A nanobody against endoribonuclease L-PSP from Lysinibacillus

A protein surface that mixes charged groups with hydrocarbon poses two problems at once. Its nonpolar side chains favor being covered, while its charged ones give up water at a cost that hydrogen bonds or salt bridges must repay. The site considered here, on endoribonuclease L-PSP from Lysinibacillus, is such a surface, with glutamates and lysines among aromatic and aliphatic residues on helices and loops. The binder is a nanobody of 124 residues. Nothing here is measured: the structures are predictions, and each effect on binding is a computed judgment of the modelled interface.

The target sequence, which may be one domain of the protein, is: MNIEAKIKQLGFDLTNYKRDGNKKFAAIITDIDTIYVSGHAAKYKNELLFPGIVGREVTVSQAKEAMVCALFNCLATVKDEIKSLDNIKSFLHIKCYVAIEDSLYNELPEISDYLTDKLYEIFEEKGTHTRTTVGVNVLPGNTAVEVEMILKILEEIE

The starting nanobody is: DVQLVESGGGLVHPGGSLRLSCAASGRTDSKLATGWFRQAPGKDREFVAAITYLGFDKYYADSVQGRFTISRDNDKNSVYLQMNSLKPEDTAVYYCAANEDNPYYTSPEDYDYWGRGTQVTVSS

Folding the sequences together gives this model.
């Protein structure tokens, strides 16, 4: 089953996670077979999902869902660039940012584990990745989470 | 506020299937997690299944795992419970419930909004 068919079978539609708007920097840059994906906030149908600080406006449960949402925002950007998610060879590194209160430090890996679990569910063995999770005071636009990634693609991009 | 309306209940023989629907209306801009609970005569209301707002996570009671499937369609503001391989023990009034905290909650007191219920009867 191809990746996009798997996503649809799971009940999701990547068009709901497309990012709109112009930025002063690129959302994605391809260098030979390596793709650099800018940080993506968690947005569903172009609205921030659960904006705020985890432990204040945002619960840990909401942050977990927002983290997977941000993953899907990244995947929608990648799909627009490479036309098919089946062209992803591997994930090299994923960095997760969480706007979170210090007292919840032990929740940081649990929040990112939701992204990791979803990657394995969709991509299986190809979902293997290195990961960094960082707690911060605030993220742009007041998103609770943000995800950036570096990945490899199959070499034949037209 | 949010109003929840269940539908799709009815009478079915053991081994049969039913699909329950929960339609939300009113203030639908809230990002709600939705759960299904059931109550048989003389028993407490018990958790059946729940789904997060975007559906990235789904939860099932052990008694229904593998037989029931929860899903949602946010364009229709609706949540569904597909019930397969129904047993007489599944006979109950089924309630749709929702909350704003997008939670992993299995207790009825953690839900803010409730429907009126729909009867499911599994009988020979």
């Amino acid at each position: 089953m191809n990746i996009e068919a798997k996503i649809k079978q799971l009940g999701f539609d990547l068009t709901n996670y497309k990012r709109d708007g112009n930025k002063k920097f690129a959302a994605i840059i391809t260098d030979i077979d390596t793709i650099y994906v800018s940080g993506h906030a968690a947005k569903y149908k172009n609205e921030l999902l659960f904006p705020g600080i985890v432990g204040r406006e945002v619960t840990v449960s909401q942050a977990k869902e927002a983290m997977v949402c941000a993953l899907f925002n990244c995947l929608a950007t990648v799909k627009d660039e490479i036309k098919s998610l089946d062209n992803i060879k591997s994930f090299l590194h994923i960095k997760c940012y969480v706007a979170i209160e210090d007292s919840l430090y032990n929740e940081l890996p649990e929040i990112s584990d939701y992204l990791t679990d979803k990657l394995y569910e969709i991509f299986e063995e190809k979902g293997t990745h290195t990961r960094t999770t960082v707690g911060v005071n605030v993220l742009p636009g007041n998103t609770a989470v943000e995800v950036e990634m570096i990945l490899k693609i199959l070499e034949e991009i037209e | 506020d949010v109003q929840l309306v269940e539908s799709g209940g009815g009478l079915v023989h053991p081994g049969g299937s039913l699909r329950l629907s929960c339609a939300a209306s009113g203030r639908t801009d809230s990002k709600l997690a939705t759960g299904w609970f059931r109550q048989a005569p003389g028993k407490d209301r018990e958790f059946v299944a729940a789904i997060t707002y975007l559906g990235f996570d789904k939860y099932y009671a052990d008694s229904v795992q593998g037989r029931f499937t929860i899903s949602r369609d946010n364009d229709k503001n609706s949540v569904y419970l597909q019930m397969n391989s129904l047993k007489p023990e599944d006979t109950a009034v089924y309630y749709c419930a929702a909350n704003e905290d997008n939670p992993y909650y299995t207790s009825p007191e953690d839900y803010d909004y409730w429907g009126r219920g729909t009867q499911v009867t599994v009988s020979s």

Residues are numbered sequentially along each chain, not by an antibody scheme. At the start, the nanobody's CDR2 loop gathers around the target's Glu65, which hydrogen bonds to the side chain of Thr52 and the backbone of Tyr53, Leu54 and Gly55. CDR3 lies against the target's Phe50, Ser61 and Gln62, and also reaches Glu65.

The first round makes the substitution S107D in CDR3, and predicted affinity stays about the same. Neither serine nor aspartate keeps a steady contact with the target, so the added charge probably remains in water. The starting sequence stays the best design so far.

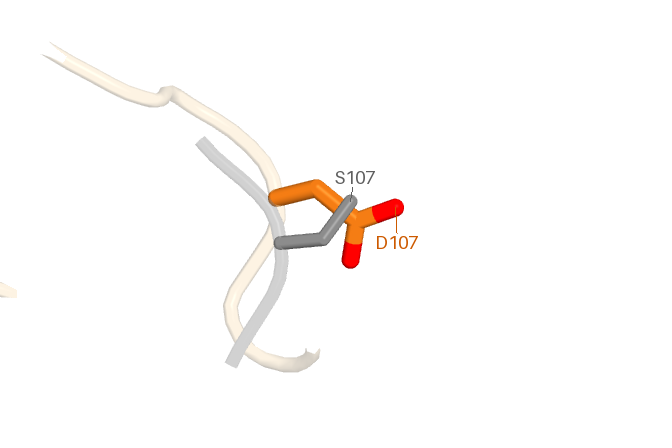
S107D, with no target residue near enough to draw; in the close-ups the old side chain is gray, the new one orange and target residues blue. In every panel, a dashed line is a polar contact in that particular model; some don't hold up in repeat predictions, and the text doesn't count them.

Round two tries L54F in CDR2, and the modelled interaction gets much weaker. Leu54 lies against the target's Tyr17, Tyr44, Leu49, Glu65 and Cys69. With phenylalanine the complex has no reliable pose, so new contacts cannot be read. A rigid ring is plausibly too large for the space that leucine fills.

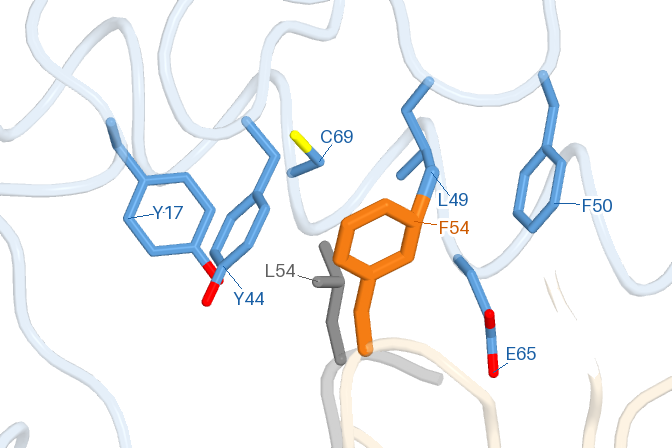
L54F with the target's Tyr17, Tyr44, Leu49, Phe50, Glu65 and Cys69.

In round three, F56Y in CDR2 is predicted to destabilize the complex greatly. Phe56 nestles among the target's Phe12, Tyr17, Val68, Cys69 and Phe72, flanked by Glu65 and Lys118. Tyrosine adds only a hydroxyl, yet the variant cannot be placed with confidence. This largely nonpolar pocket may offer that group neither room nor a hydrogen-bonding partner.

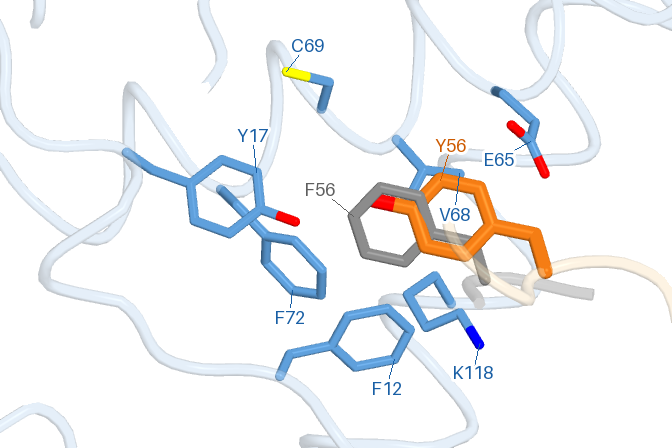
F56Y with the target's Phe12, Tyr17, Glu65, Val68, Cys69, Phe72 and Lys118.

Round four combines T52Y in CDR2 with D101L in CDR3, and predicted affinity falls steeply. The nanobody's Thr52 hydrogen bonds to the target's Glu65, while Asp101 only grazes Thr59, Ser61 and Gln62. No dependable pose emerges. Tyrosine would hold its hydroxyl much farther from the backbone than threonine does, but the two substitutions cannot be judged apart.

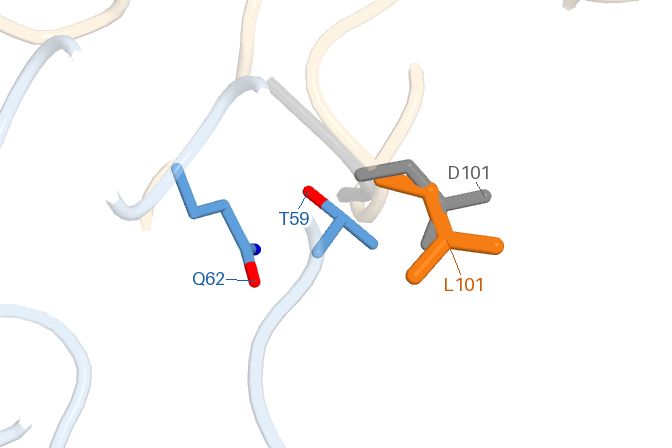
D101L with the target's Thr59 and Gln62.

With K58L in CDR2 and Y104L in CDR3, round five makes the modelled interaction stronger. Lys58 only brushes the target's Leu10, Tyr104 has no lasting contact, and neither leucine settles against the target. New packing appears elsewhere: the nanobody's Tyr53 meets Phe50, Asp101 meets Thr59, and Asn102 meets Gln62. The effect may therefore come through the way the loops sit, though neither substitution can be credited alone. Both are carried forward in the new best design so far.

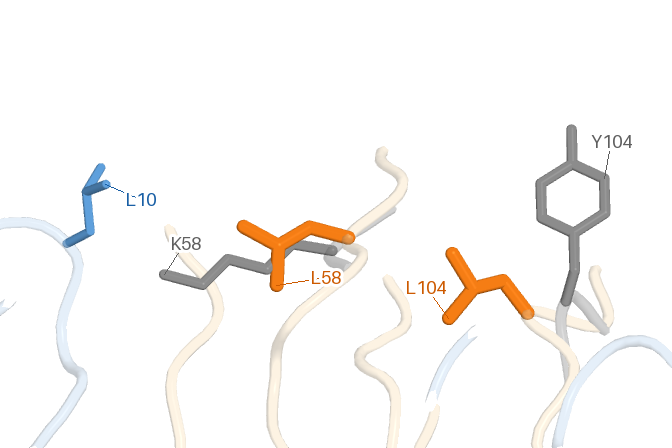
K58L and Y104L with the target's Leu10.

Round six pairs D57Q in CDR2 with P103L in CDR3, and a large fall in predicted affinity follows. Asp57 hydrogen bonds to the target's Tyr114 and rests against it. Glutamine keeps the packing but bonds to Ser61 instead, while Leu103 makes only glancing contact where proline lay on Ser61. The nanobody's Glu100 loses its backbone bond to Gln62, and Asp101 leaves Thr59. New backbone bonds, from Phe56 to the target's Tyr114 and from Asp101 to Gln62, apparently do not compensate.

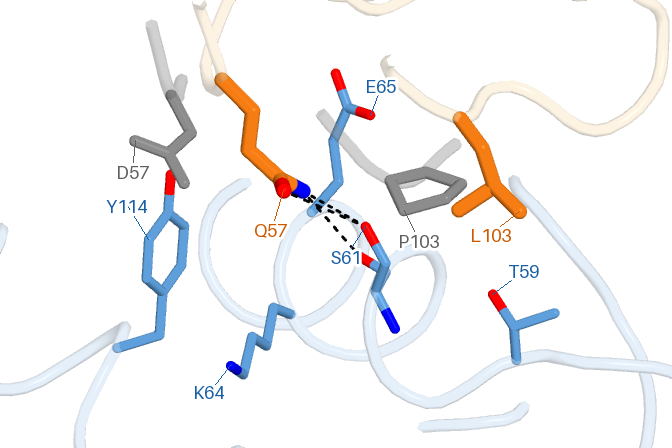
D57Q and P103L with the target's Thr59, Ser61, Lys64, Glu65 and Tyr114.

G55P and D57I, both in CDR2, make up round seven and are predicted to destabilize the complex severely. The pose is too uncertain to show new contacts. Proline lacks the amide hydrogen that Gly55 can offer the target's Glu65, and isoleucine cannot repeat the side-chain bond from Asp57 to Tyr114. Either loss could matter.

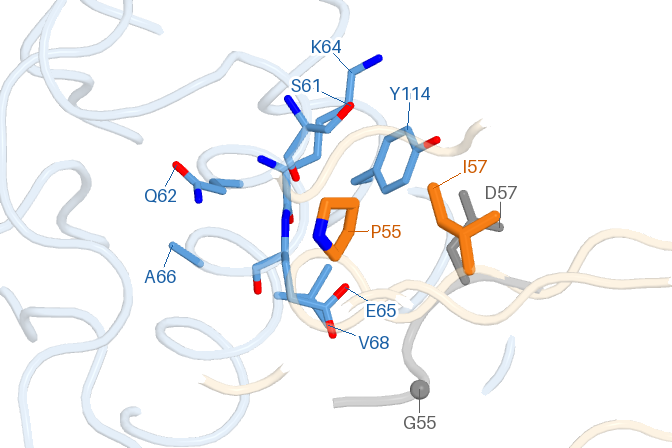
G55P and D57I, laid onto the earlier design's pose, with target residues including Ser61, Glu65, Val68 and Tyr114.

Round eight makes the single substitution T52V, and the modelled interaction becomes far weaker, with no trustworthy pose. Valine has nearly the shape of threonine, but carries a methyl in place of the hydroxyl. The comparison suggests that the hydrogen bond to the target's Glu65 is what matters here, since valine would crowd the carboxylate without replacing the water it displaces.

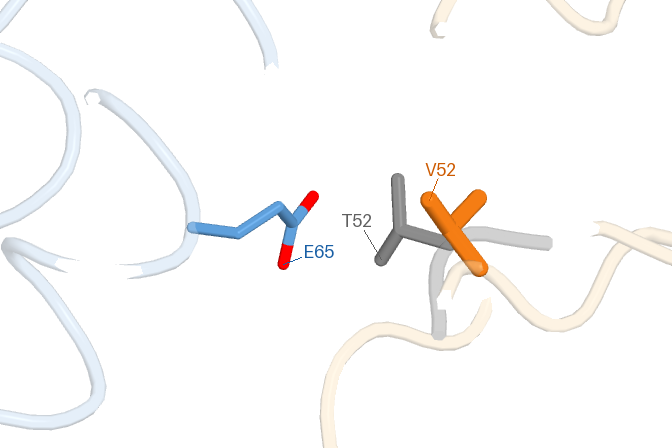
T52V with the target's Glu65.

In round nine, G55Y and E100L, the latter in CDR3, send predicted affinity sharply down. Both original residues bond through their backbones, Gly55 to the target's Glu65 and Glu100 to Gln62. The variant's placement is uncertain. A large ring in place of glycine could distort CDR2, although a contribution from Leu100 cannot be excluded.

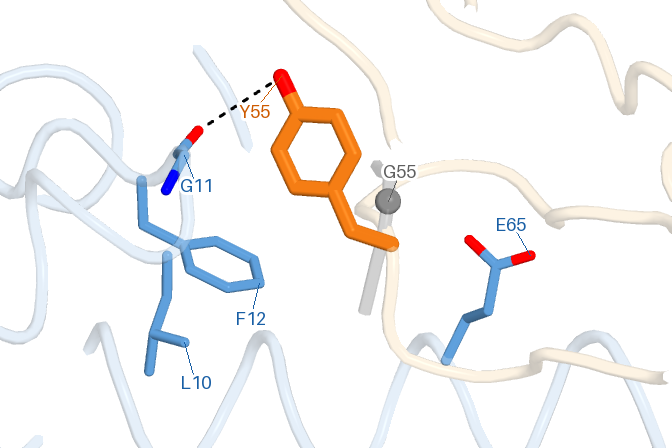
G55Y with the target's Leu10, Gly11, Phe12 and Glu65.

Round ten changes neighbors in CDR3, D101S and N102L, and the complex is predicted to be much less stable. Ser101 keeps the backbone bond to the target's Thr59 but loses aspartate's packing there. Leu102 lies on Phe50 and Gln62 as asparagine did, and also presses on Glu65. Meanwhile the nanobody's Gly55 loses its bond to Glu65, and Tyr53 leaves Phe50. One reading is that hydrocarbon beside the carboxylate disturbs its hydrogen bonds, though the serine may share responsibility.

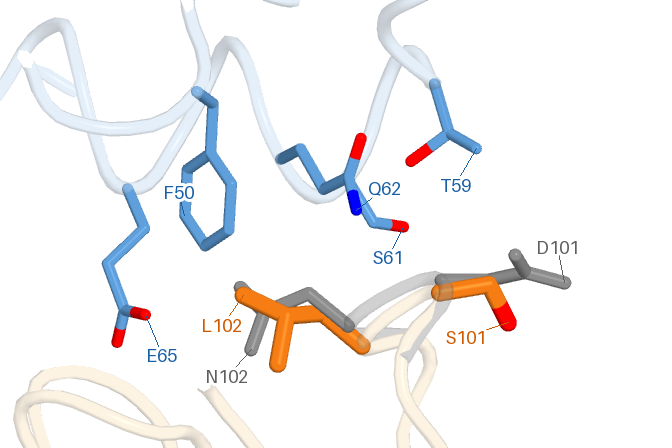
D101S and N102L with the target's Phe50, Thr59, Ser61, Gln62 and Glu65.

Under D57W and D101L, in round eleven, the modelled interaction gets weaker. Trp57 spreads across the target's Lys64, Glu65, Val68, Tyr114 and Lys118, but forfeits the hydrogen bond to Tyr114. Leu101 preserves both the packing and the backbone bond at Thr59. Position 57 is thus the likelier cause, and a broader contact, much of it with charged residues, seems a poor exchange for a specific polar one.

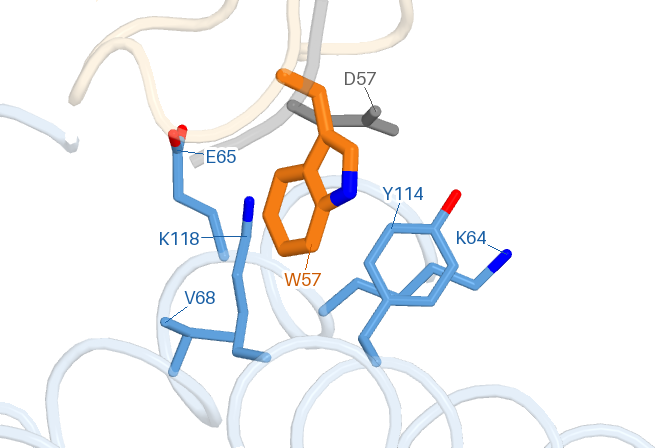
D57W with the target's Lys64, Glu65, Val68, Tyr114 and Lys118.

Round twelve tests P103A alone, and predicted affinity rises. Proline rests on the target's Ser61, whereas alanine hardly reaches it, and the nanobody's Tyr53 also loses its packing on Tyr44. The contacts do not explain the gain, though removing the proline ring may let CDR3 relax. Ala103 joins Leu58 and Leu104 in the best design so far.

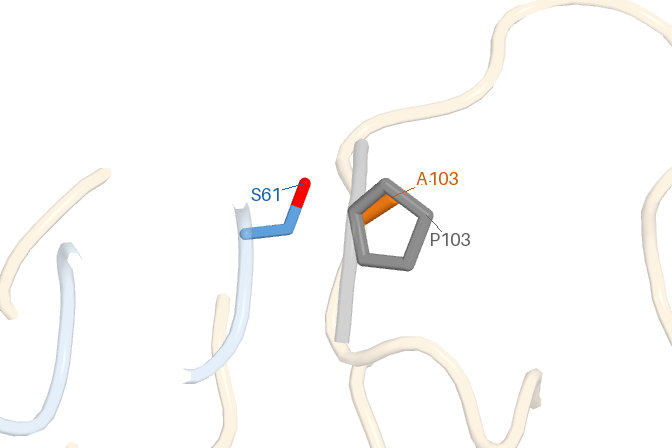
P103A with the target's Ser61.

Round thirteen brings Y53N in CDR2 together with A103I, and the pair is predicted to destabilize the complex markedly. Asn53 makes a backbone bond to the target's Glu65 but gives up tyrosine's packing on Leu49. Ile103 regains contact with Ser61, while the nanobody's Asp101 stops packing on Thr59. Uncovering Leu49 and adding bulk at position 103 are both plausible costs.

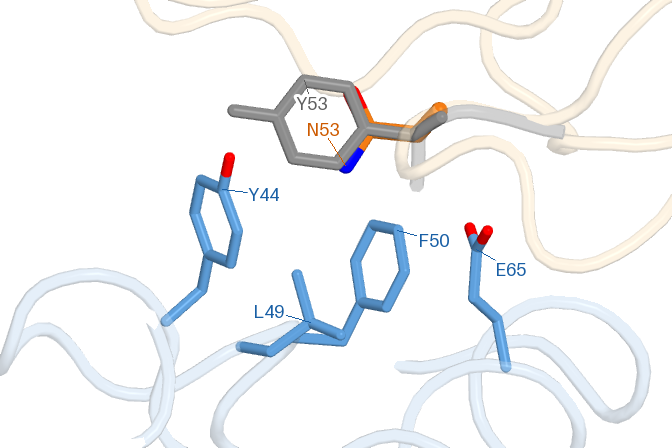
Y53N with the target's Tyr44, Leu49, Phe50 and Glu65.

G55I is the only substitution in round fourteen, and the modelled interaction weakens greatly. The backbone bond to the target's Glu65 survives, and the one contact lost is between the nanobody's Asn102 and Gln62. That seems too little to account for the result. Glycine may allow a backbone shape or a close approach that larger residues cannot, which would also fit the proline and tyrosine variants.

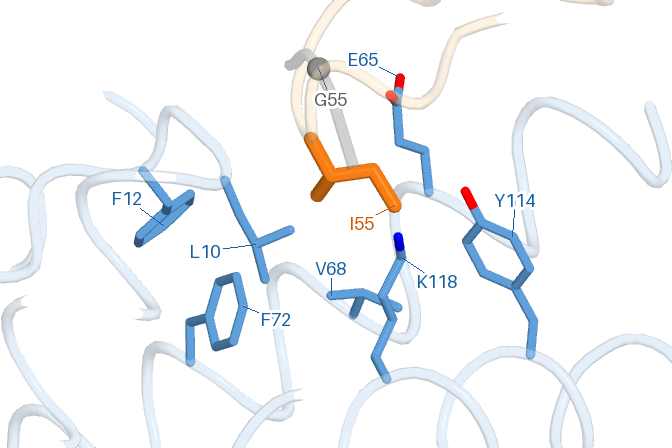
G55I with target residues including Phe12, Glu65, Val68, Phe72 and Tyr114.

In round fifteen, L54Y lowers predicted affinity by a wide margin. Leu54 here packs against the target's Tyr44, Leu49, Glu65 and Cys69, and tyrosine leaves the complex without a convincing pose. Since phenylalanine does the same, the likely difficulty is the size and shape of the ring rather than the hydroxyl.

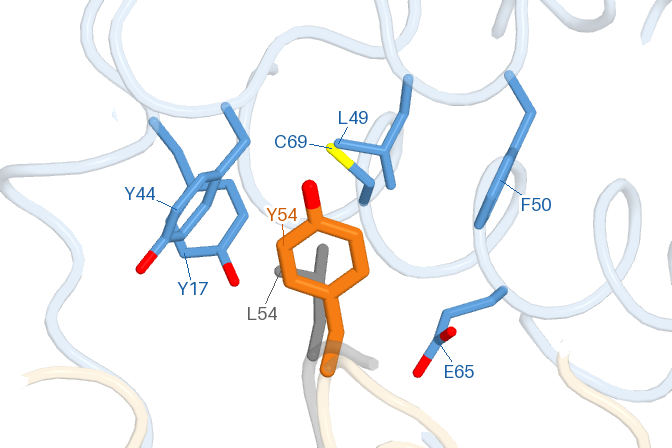
L54Y with the target's Tyr17, Tyr44, Leu49, Phe50, Glu65 and Cys69.

Round sixteen joins L54I to E100Y, and the modelled interaction is essentially unchanged. Ile54 loses the target's Cys69 but keeps Tyr44, Leu49 and the backbone bond to Glu65, while the nanobody's Tyr53 regains Tyr44. Tyr100 retains the backbone bond to Gln62. Unless opposing effects cancel, position 54 accepts another aliphatic residue of the same size, and position 100 depends little on its side chain. Neither substitution is kept.

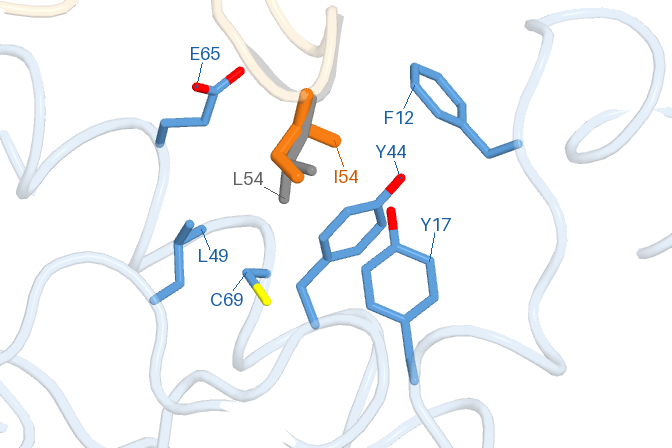
L54I with the target's Phe12, Tyr17, Tyr44, Leu49, Glu65 and Cys69.

Round seventeen applies T52S and D57L, and predicted affinity falls. Ser52 keeps the hydrogen bond to the target's Glu65 but loses threonine's packing against it. Leu57 still lies on Tyr114 but cannot hydrogen bond to it. Each substitution preserves only part of the original interaction, and either may contribute to the decline.

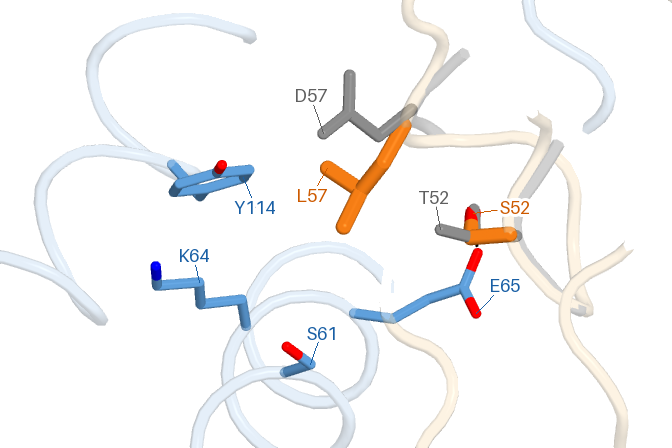
T52S and D57L with the target's Ser61, Lys64, Glu65 and Tyr114.

The best design overall is that of round twelve, carrying K58L, Y104L and P103A. Its interface is modelled with confidence, and its predicted affinity is far above that of the starting nanobody.

The final sequence is: DVQLVESGGGLVHPGGSLRLSCAASGRTDSKLATGWFRQAPGKDREFVAAITYLGFDLYYADSVQGRFTISRDNDKNSVYLQMNSLKPEDTAVYYCAANEDNALYTSPEDYDYWGRGTQVTVSS

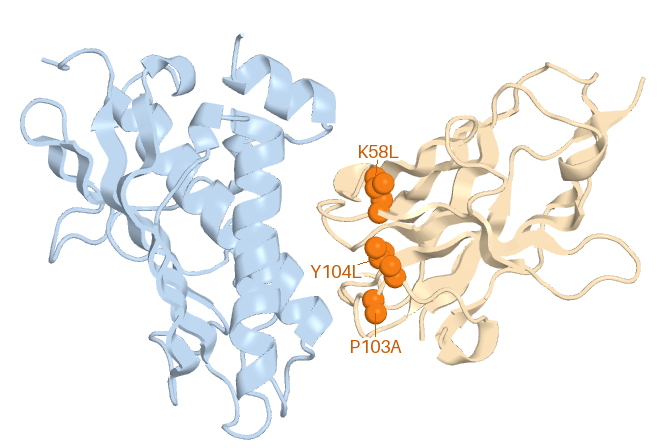
The whole final complex, with the target pale blue, the nanobody pale orange and the side chains that differ from the start as orange spheres.

The predictions favor a binder whose CDR2 surrounds the target's Glu65 with hydrogen bonds and fits the nonpolar surface beside it closely. That means a small hydroxyl-bearing residue at position 52, preferably threonine, leucine or perhaps isoleucine at 54, glycine at 55 and phenylalanine at 56. On the less certain evidence of paired substitutions, they also favor Tyr53 over the target's Leu49, Asp57 bonded to Tyr114, and the polar Asn102 beside Glu65. The nanobody's positions 100 and 101 add backbone bonds to Gln62 and Thr59. Its Lys31 and Asp75 form salt bridges with the target's Glu47 and Lys45, though neither is varied here.

The substitutions to avoid are rings at position 54, a hydroxyl on the ring at 56, bulk at 55, and nonpolar replacements for side chains that hydrogen bond to Glu65 or Tyr114. The predicted gains lie at the margins, with alanine at 103 and the pair of leucines at 58 and 104, which touch the target little or not at all and leave the central CDR2 residues in place.